The starting design was an 82-residue helical minibinder that lay with its third and fourth helices across the strands and loops of a Tudor domain-containing protein from Clytia hemisphaerica.

Target sequence: MLKNGEHVAAIWLQDDGTYSWYLGVICDVYGDHANVSYLKQTDKVGVHWVFPEEVEVQQTSFEQIMASGFEVKYTQSGVRIRCSIEKAFAEELSN

Starting binder: MKKYAEQLRKILEAMKEGGYKASAADKLDALLEQAAEAGELSNEVLGLGYQIVVAIRSSKKDEKLIERLAERLEEAIDEQEQ

A model of the two together, with the target as the first chain:
Amino acid sequence: MLKNGEHVAAIWLQDDGTYSWYLGVICDVYGDHANVSYLKQTDKVGVHWVFPEEVEVQQTSFEQIMASGFEVKYTQSGVRIRCSIEKAFAEELSN
Amino acid sequence: MKKYAEQLRKILEAMKEGGYKASAADKLDALLEQAAEAGELSNEVLGLGYQIVVAIRSSKKDEKLIERLAERLEEAIDEQEQ
């Protein structure tokens, strides 16, 4: 099901005790987790994402993955490529 | 579609021989931007490709991570062409 190169939305517990989700790209898949390279959100809703200046790869349990394989769109924006997901989907992930 | 995949493979091959230099990351970035605008490479290929660009440009350049990403990217290119 999960495979390298797929985009995922993964949930993480923040320091203040709340959960937030983040967009990432699967680098490696193992038995119960994946190594995921995370993007950086640029809007409040979670529609627009960019690649960070420093690579951020985190071991991510399959239990953290809320969604995978959803549509994304890459667009050029100045000197940085942008990745976006559908607004209705981002809103659904957020609640 | 096939021309971007060929160019991408050539860049990856050159990077393996040349040691993942910043100049190769610049070429890769430019190719991925052109391919994304043209709609010629899959999202999986684009995502993995940009992760390689970021990894090479990182202040803590982890060559083992870059090599794994390059291998995954080659696999994604092969799957795209099927």
């Amino acid at each position: 099901m999960l495979k390298n190169g797929e985009h995922v939305a993964a949930i993480w517990l923040q320091d203040d005790g709340t959960y937030s989700w983040y967009l990432g790209v699967i680098c490696d898949v193992y038995g119960d987790h994946a190594n995921v390279s995370y993007l950086k959100q640029t809007d409040k809703v979670g529609v627009h994402w960019v690649f960070p200046e420093e690579v951020e790869v985190q071991q991510t349990s399959f239990e953290q993955i809320m969604a995978s394989g959803f549509e994304v769109k890459y667009t050029q924006s100045g000197v940085r490529i942008r990745c976006s997901i559908e607004k209705a989907f981002a809103e659904e992930l957020s609640n | 579609m096939k021309k971007y995949a060929e160019q991408l493979r050539k860049i990856l091959e050159a990077m393996k021989e040349g040691g993942y230099k910043a100049s190769a990351a610049d070429k890769l970035d430019a190719l991925l931007e052109q391919a994304a605008e043209a709609g010629e490479l899959s999202n999986e290929v684009l995502g993995l490709g940009y992760q390689i660009v970021v990894a090479i440009r990182s202040s803590k350049k982890d060559e083992k991570l870059i090599e794994r990403l390059a291998e995954r990217l080659e696999e994604a290119i092969d799957e795209q062409e099927q």

Along binder helix 3, N43 hydrogen-bonded to the backbone of target V72, E44 and L48 rested on target G5, and L46 met target Y74. Binder Y50, Q51 and V54 gathered around target F51, with Q51 also hydrogen-bonding to target S37. In the following loop, binder S58 and S59 held target E54. Helix 4 supplied salt bridges, from R68 and R72 to target D28 and from E79 to target K3.

All structures and shifts in binding described here were computed by a model, not measured. Each design was compared with the reference, the best design up to that point.

The first design carried L48W, and it scored far below the starting reference. Binder L48, in helix 3, had lain against target G5, and with tryptophan there the binder could not be placed reliably. Glycine lets a neighbouring helix come very close to the backbone, so there was probably too little room for an indole ring.

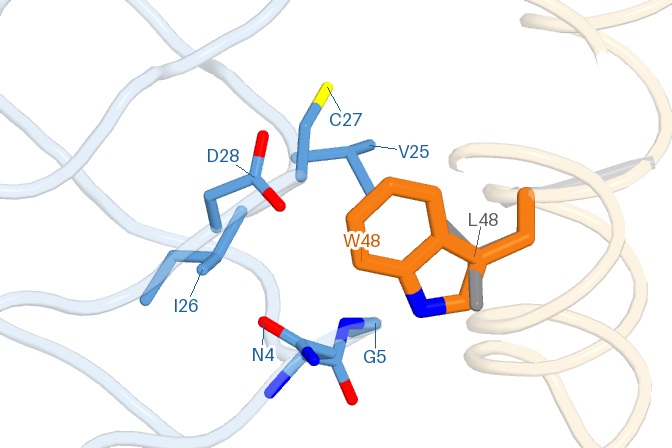
Binder L48W laid onto the earlier pose near target G5, V25 and C27, with the old side chain gray, the new one orange and target residues blue. Only one of the repeated predictions is pictured each time, with dashes for its possible hydrogen bonds; the text follows the consensus of the predictions, so the two can differ.

With E44S and S58A together, the modelled interaction got stronger. In helix 3, binder S44 still rested on target G5 and added a hydrogen bond to its backbone, a natural role for a short hydroxyl side chain at close range. In the loop, binder A58 gave up the serine's hydrogen bonds to target E54 and V55. Binder Y50 also reached target Y74 as binder N43 left it, and binder Q51 met target V25. Neither change was tested alone, so the credit could not be divided. Both were carried forward in the new reference.

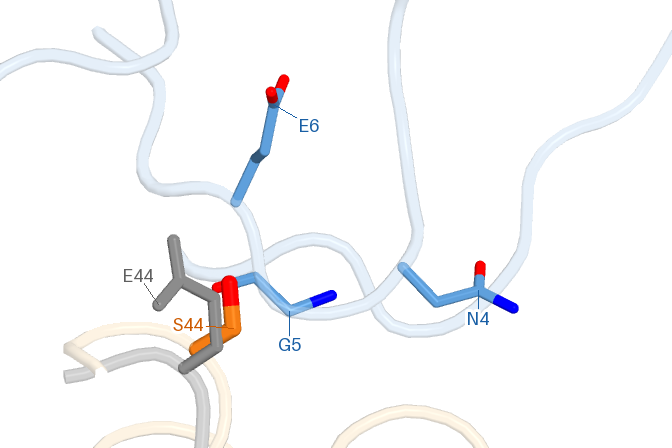
Binder E44S beside target N4, G5 and E6.

E75K, in helix 4, scored about level with the reference and was not kept. The glutamate had only grazed target N4, and the lysine found no lasting partner. Reversing a charge appeared to matter little at this edge of the interface.

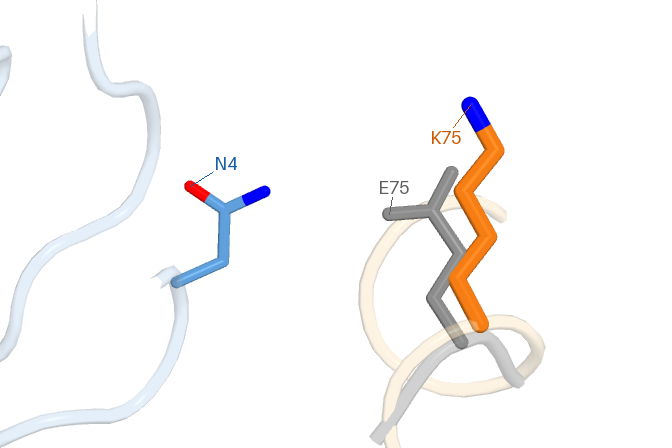
Binder E75K beside target N4.

The loop change A58L weakened the modelled interaction. Where alanine had hardly reached the target, leucine pressed against target E53, E54 and V55, and helix 4 picked up contacts too. However, binder S59 lost its hydrogen bonds to target E54, and binder N43 its packing against target V72. Putting a greasy side chain among acidic residues at the expense of polar bonds was probably a poor exchange.

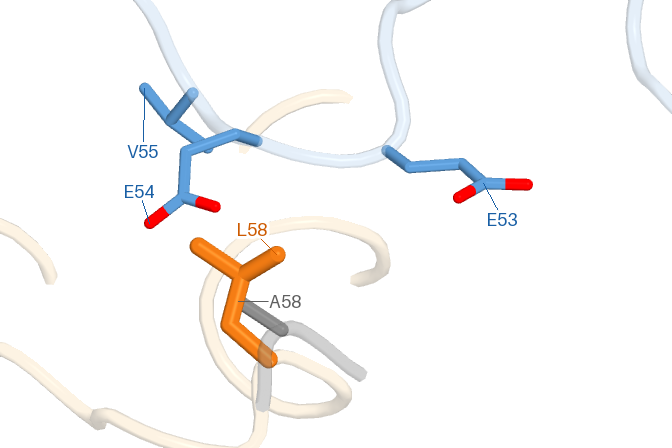
Binder A58L with target E53, E54 and V55.

A design combining A58V and E75K fell far below the reference. Both original residues had merely skimmed the target, and the variant gave no dependable arrangement from which to read new contacts. Since E75K alone had been neutral, suspicion fell on the valine. Taken with the leucine result, this suggested that the binder loop needed a small residue at position 58.

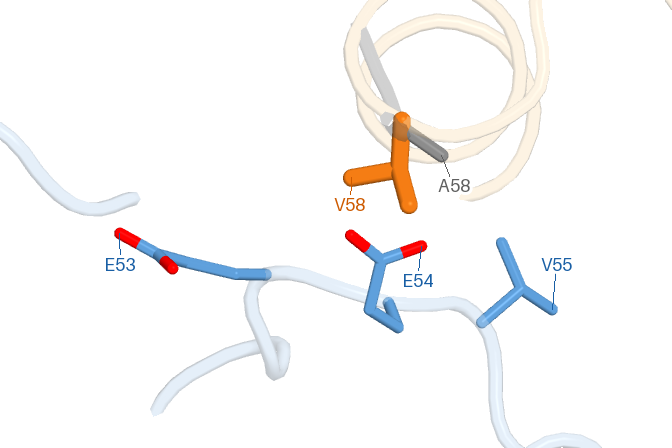
Binder A58V laid onto the earlier pose near target E53, E54 and V55.

E75A left the modelled interaction essentially unchanged, and the reference stood. The faint contact with target N4 disappeared, as did the hydrogen bond from binder S44 to target G5. Glutamate, lysine and alanine had now performed alike at binder position 75, implying that this side chain contributed little.

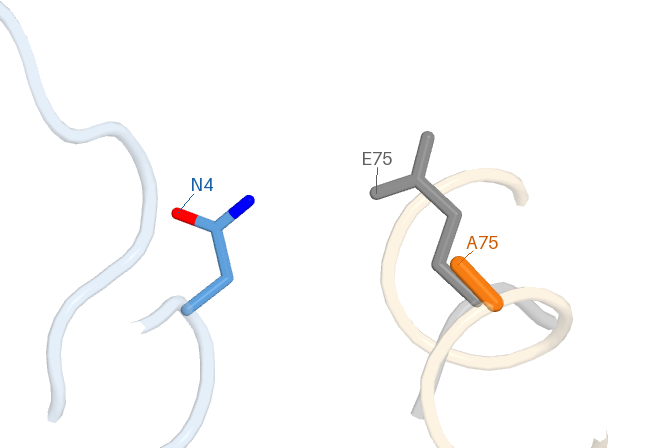
Binder E75A near target N4.

Next came L46I, in helix 3, which scored on a par with the reference and was not adopted. Isoleucine lay against target Y74 as leucine had, and binder N43 gained a contact with target H7. The aromatic ring seemed to accept either hydrophobic shape.

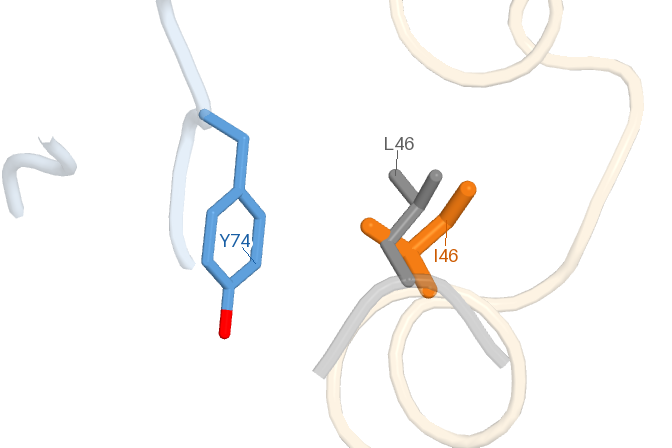
Binder L46I against target Y74.

Pairing Y50Q with R72K made the modelled interaction much weaker. In helix 3, binder Y50 had covered target F51, Y74 and I81. In helix 4, binder R72 had touched target N4, hydrogen-bonded to the backbone of target C27 and formed a salt bridge with target D28. No trustworthy placement emerged for the variant. Glutamine lacks tyrosine's broad aromatic face, and lysine keeps arginine's charge without its spread of hydrogen-bond donors, so either loss, or both, could have been responsible.

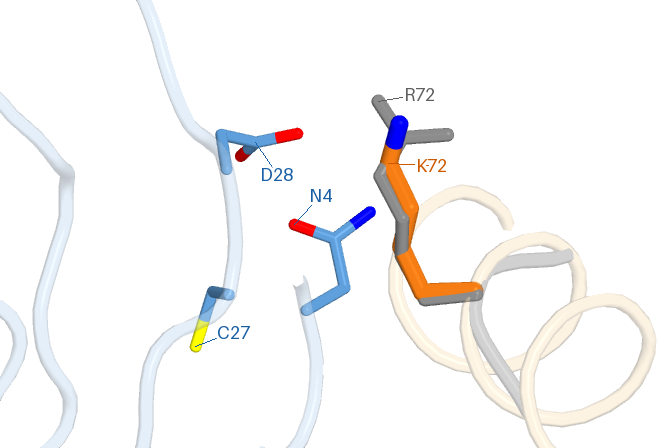
Binder R72K with target N4, C27 and D28.

The design with V54L and L65D scored below the reference. Binder L54, in helix 3, kept the valine's contacts with target F51 and V55 and extended to P52, while binder D65, in helix 4, lost the leucine's hold on target V55. Binder Y50 also left target Y74, and the backbone of binder S59 released target E54. Crowding at one position and a charge in place of hydrophobic packing at the other were both plausible causes.

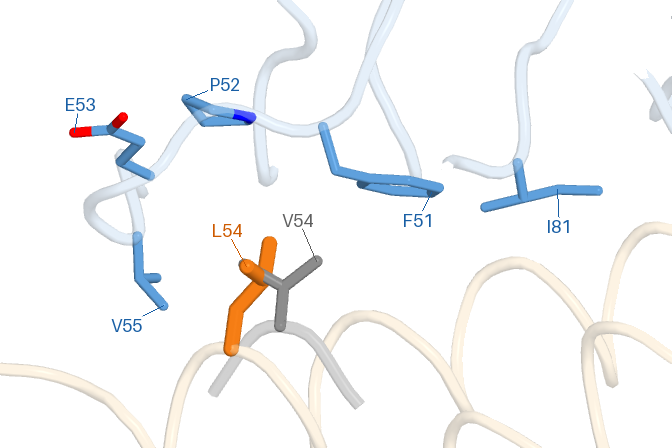
Binder V54L among target F51, P52, E53, V55 and I81.

Changing two neighbours in helix 3, V54I and A55Y, also gave a weaker modelled interaction. The alanine had scarcely met target V55, whereas tyrosine lay across target V55 and V57 and hydrogen-bonded to target S37. Meanwhile binder I54 kept only target F51, binder L65 lost target V55, and the backbone bond from binder S59 to target E54 went. The tyrosine may have displaced existing contacts in making its own, though its effect could not be separated from the isoleucine's.

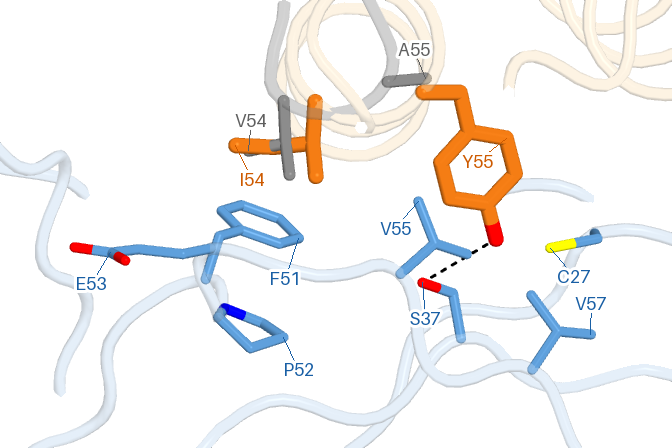
Binder V54I and A55Y with target S37, F51, V55 and V57.

E33Q together with V54L came in below the reference. In helix 2, binder Q33 kept the glutamate's packing against target Q76 and added a hydrogen bond to it. Binder L54 spread onto target P52 and E53, but binder Y50 lost target Y74 and binder L65 lost target V55. Every design that enlarged V54 had scored lower, hinting that valine suited the space, although that position was never changed alone.

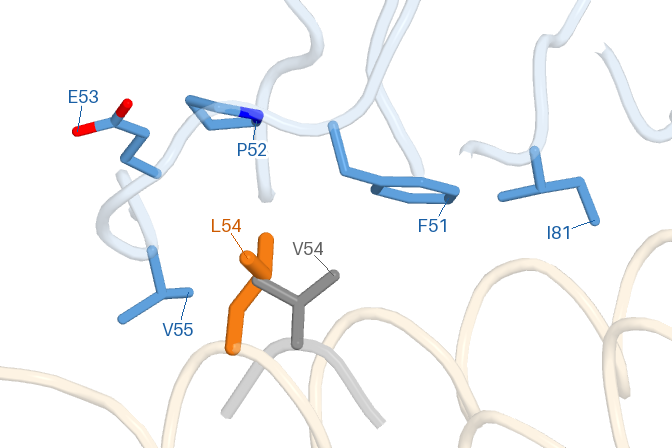
Binder V54L near target F51, P52, E53 and V55.

With K60P in the loop, the modelled interaction got weaker. Lysine had only brushed target E54, and proline made no steady contact, so little was lost directly. Next door, however, binder S59 lost both its backbone and side-chain hydrogen bonds to target E54. Proline restricts backbone geometry and probably bent the loop out of the shape those bonds required.

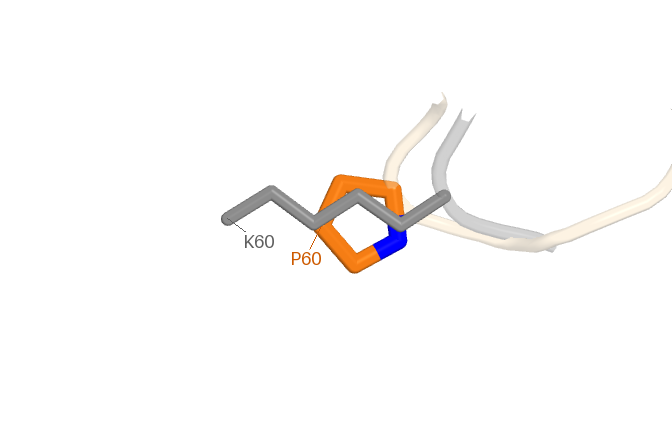
The K60P change in the binder loop.

N43E, in helix 3, scored below the reference. Like asparagine, glutamate sat against target V72 and hydrogen-bonded to its backbone, so the contacts did not explain the drop. One possibility was that a negative charge was unwelcome near target E71.

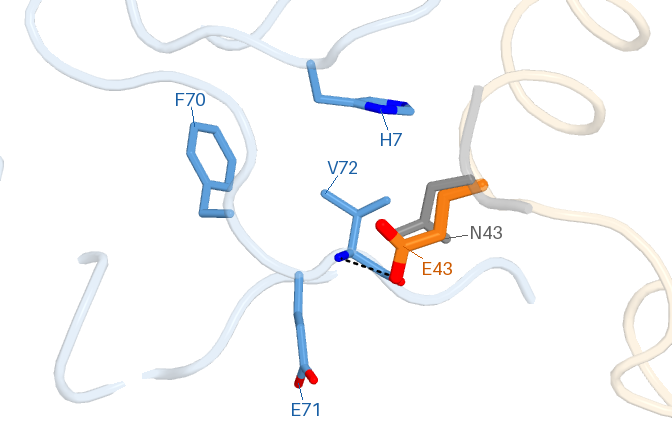
Binder N43E with target H7, F70, E71 and V72.

At the same position, N43Q scored above the reference. Glutamine kept the contacts with target V72, added a hydrogen bond to the backbone of target F70, and nestled against target H7 and E71. Binder V54 also touched target E54. Glutamine has glutamate's length but keeps asparagine's neutral, hydrogen-donating amide, so the site apparently rewarded reach and amide chemistry together. This design became the reference.

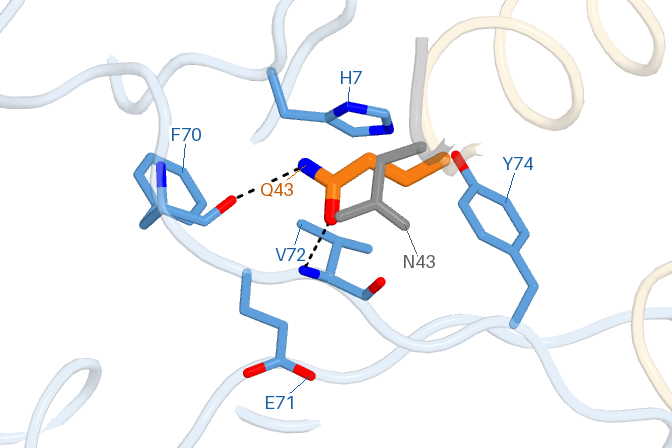
Binder N43Q with target H7, F70, E71, V72 and Y74.

D29S, in helix 2, strengthened the modelled interaction. Aspartate had made no lasting contact, whereas serine hydrogen-bonded to target Q76 through both its backbone and its hydroxyl. Binder Y50 now also leaned on target Q76 and hydrogen-bonded to it, while contacts from binder A36 to target Y74 and from binder V54 to target E54 lapsed. The smaller, uncharged residue probably let the target glutamine settle between helices 2 and 3. The change joined the reference.

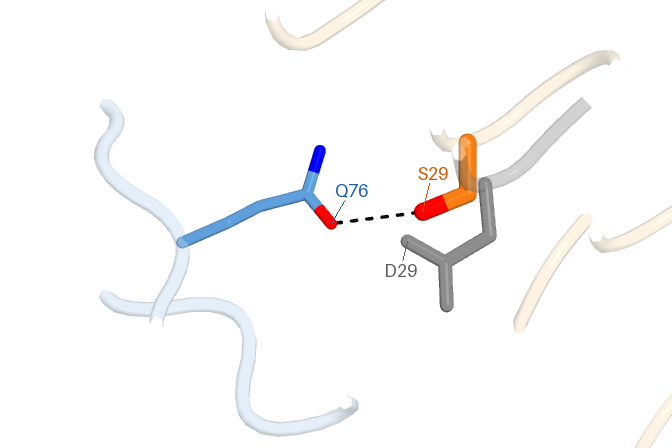
Binder D29S beside target Q76.

The design carrying Q43W scored far below the reference. Tryptophan still lay against target H7, E71 and V72, but the hydrogen bonds to the backbone of target F70 and V72 were gone. With the same packing partners retained, the result suggested that those bonds were central to this position and that bulk could not replace them.

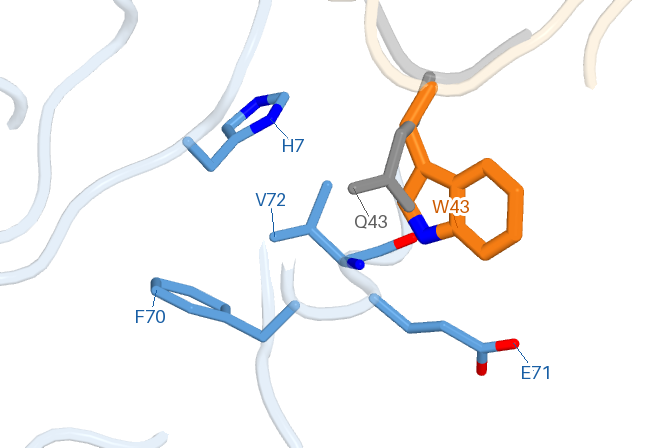
Binder Q43W with target H7, F70, E71 and V72.

When S29T and K60R were made together, the modelled interaction became much weaker. In the loop, arginine only skimmed target E54, as lysine had. In helix 2, threonine lost the serine's hydrogen bonds to target Q76, and binder Y50 let go of that residue too, although binder L48 gained target V25. The contacts pointed to threonine's extra methyl group upsetting a tight polar site, but the paired changes left this an inference.

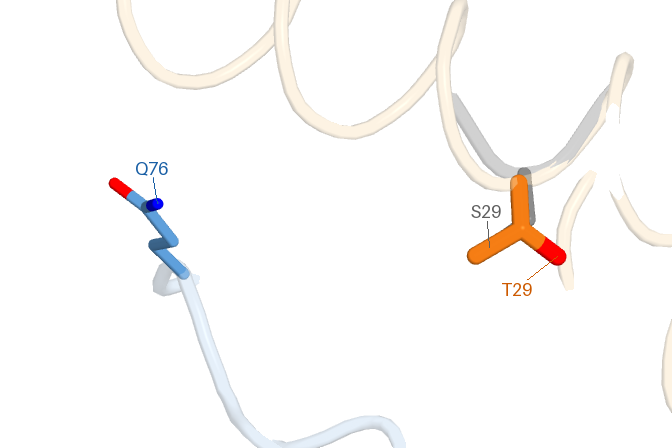
Binder S29T beside target Q76.

The best design overall carried D29S, N43Q, E44S and S58A. It scored far above the starting design, and its interface was predicted with confidence.

Final binder: MKKYAEQLRKILEAMKEGGYKASAADKLSALLEQAAEAGELSQSVLGLGYQIVVAIRASKKDEKLIERLAERLEEAIDEQEQ

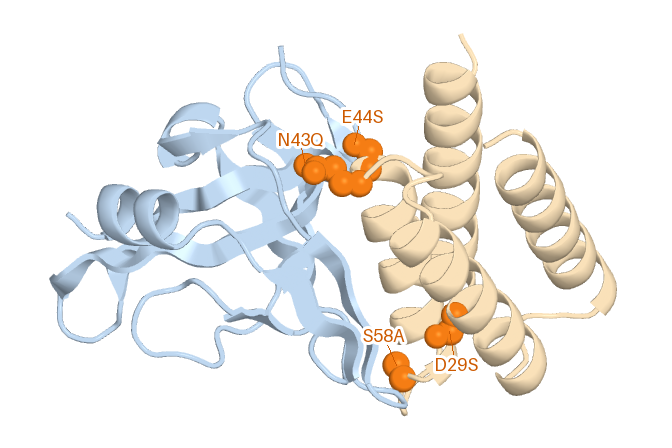
The whole final complex, with the target pale blue, the binder pale orange and the side chains that differ from the start as orange spheres.

For this target, the predictions favored a close-fitting helix 3 with well-placed polar groups around a hydrophobic centre. The preferred polar residues were glutamine at binder position 43 for the backbone of target F70 and V72, serine at 29 for target Q76, and serine at 44, tested only alongside A58, for target G5. At the centre, binder Y50, Q51 and V54 surrounded target F51, and either leucine or isoleucine at binder position 46 served target Y74. The best design also retained binder S59 on target E54, binder leucines 65 and 69 on target V55 and C27, and the salt bridges from helix 4 to target D28 and K3, though their separate contributions were not tested.

The predictions disfavored tryptophan at binder positions 43 and 48, glutamate at 43, larger hydrophobic residues at 58 and proline at 60. Paired changes argued more tentatively against enlarging binder S29, V54 or A55, or replacing binder Y50, L65 or R72, while position 75 was tolerant. In general, extra bulk scored poorly when it cost the binder hydrogen bonds it already had.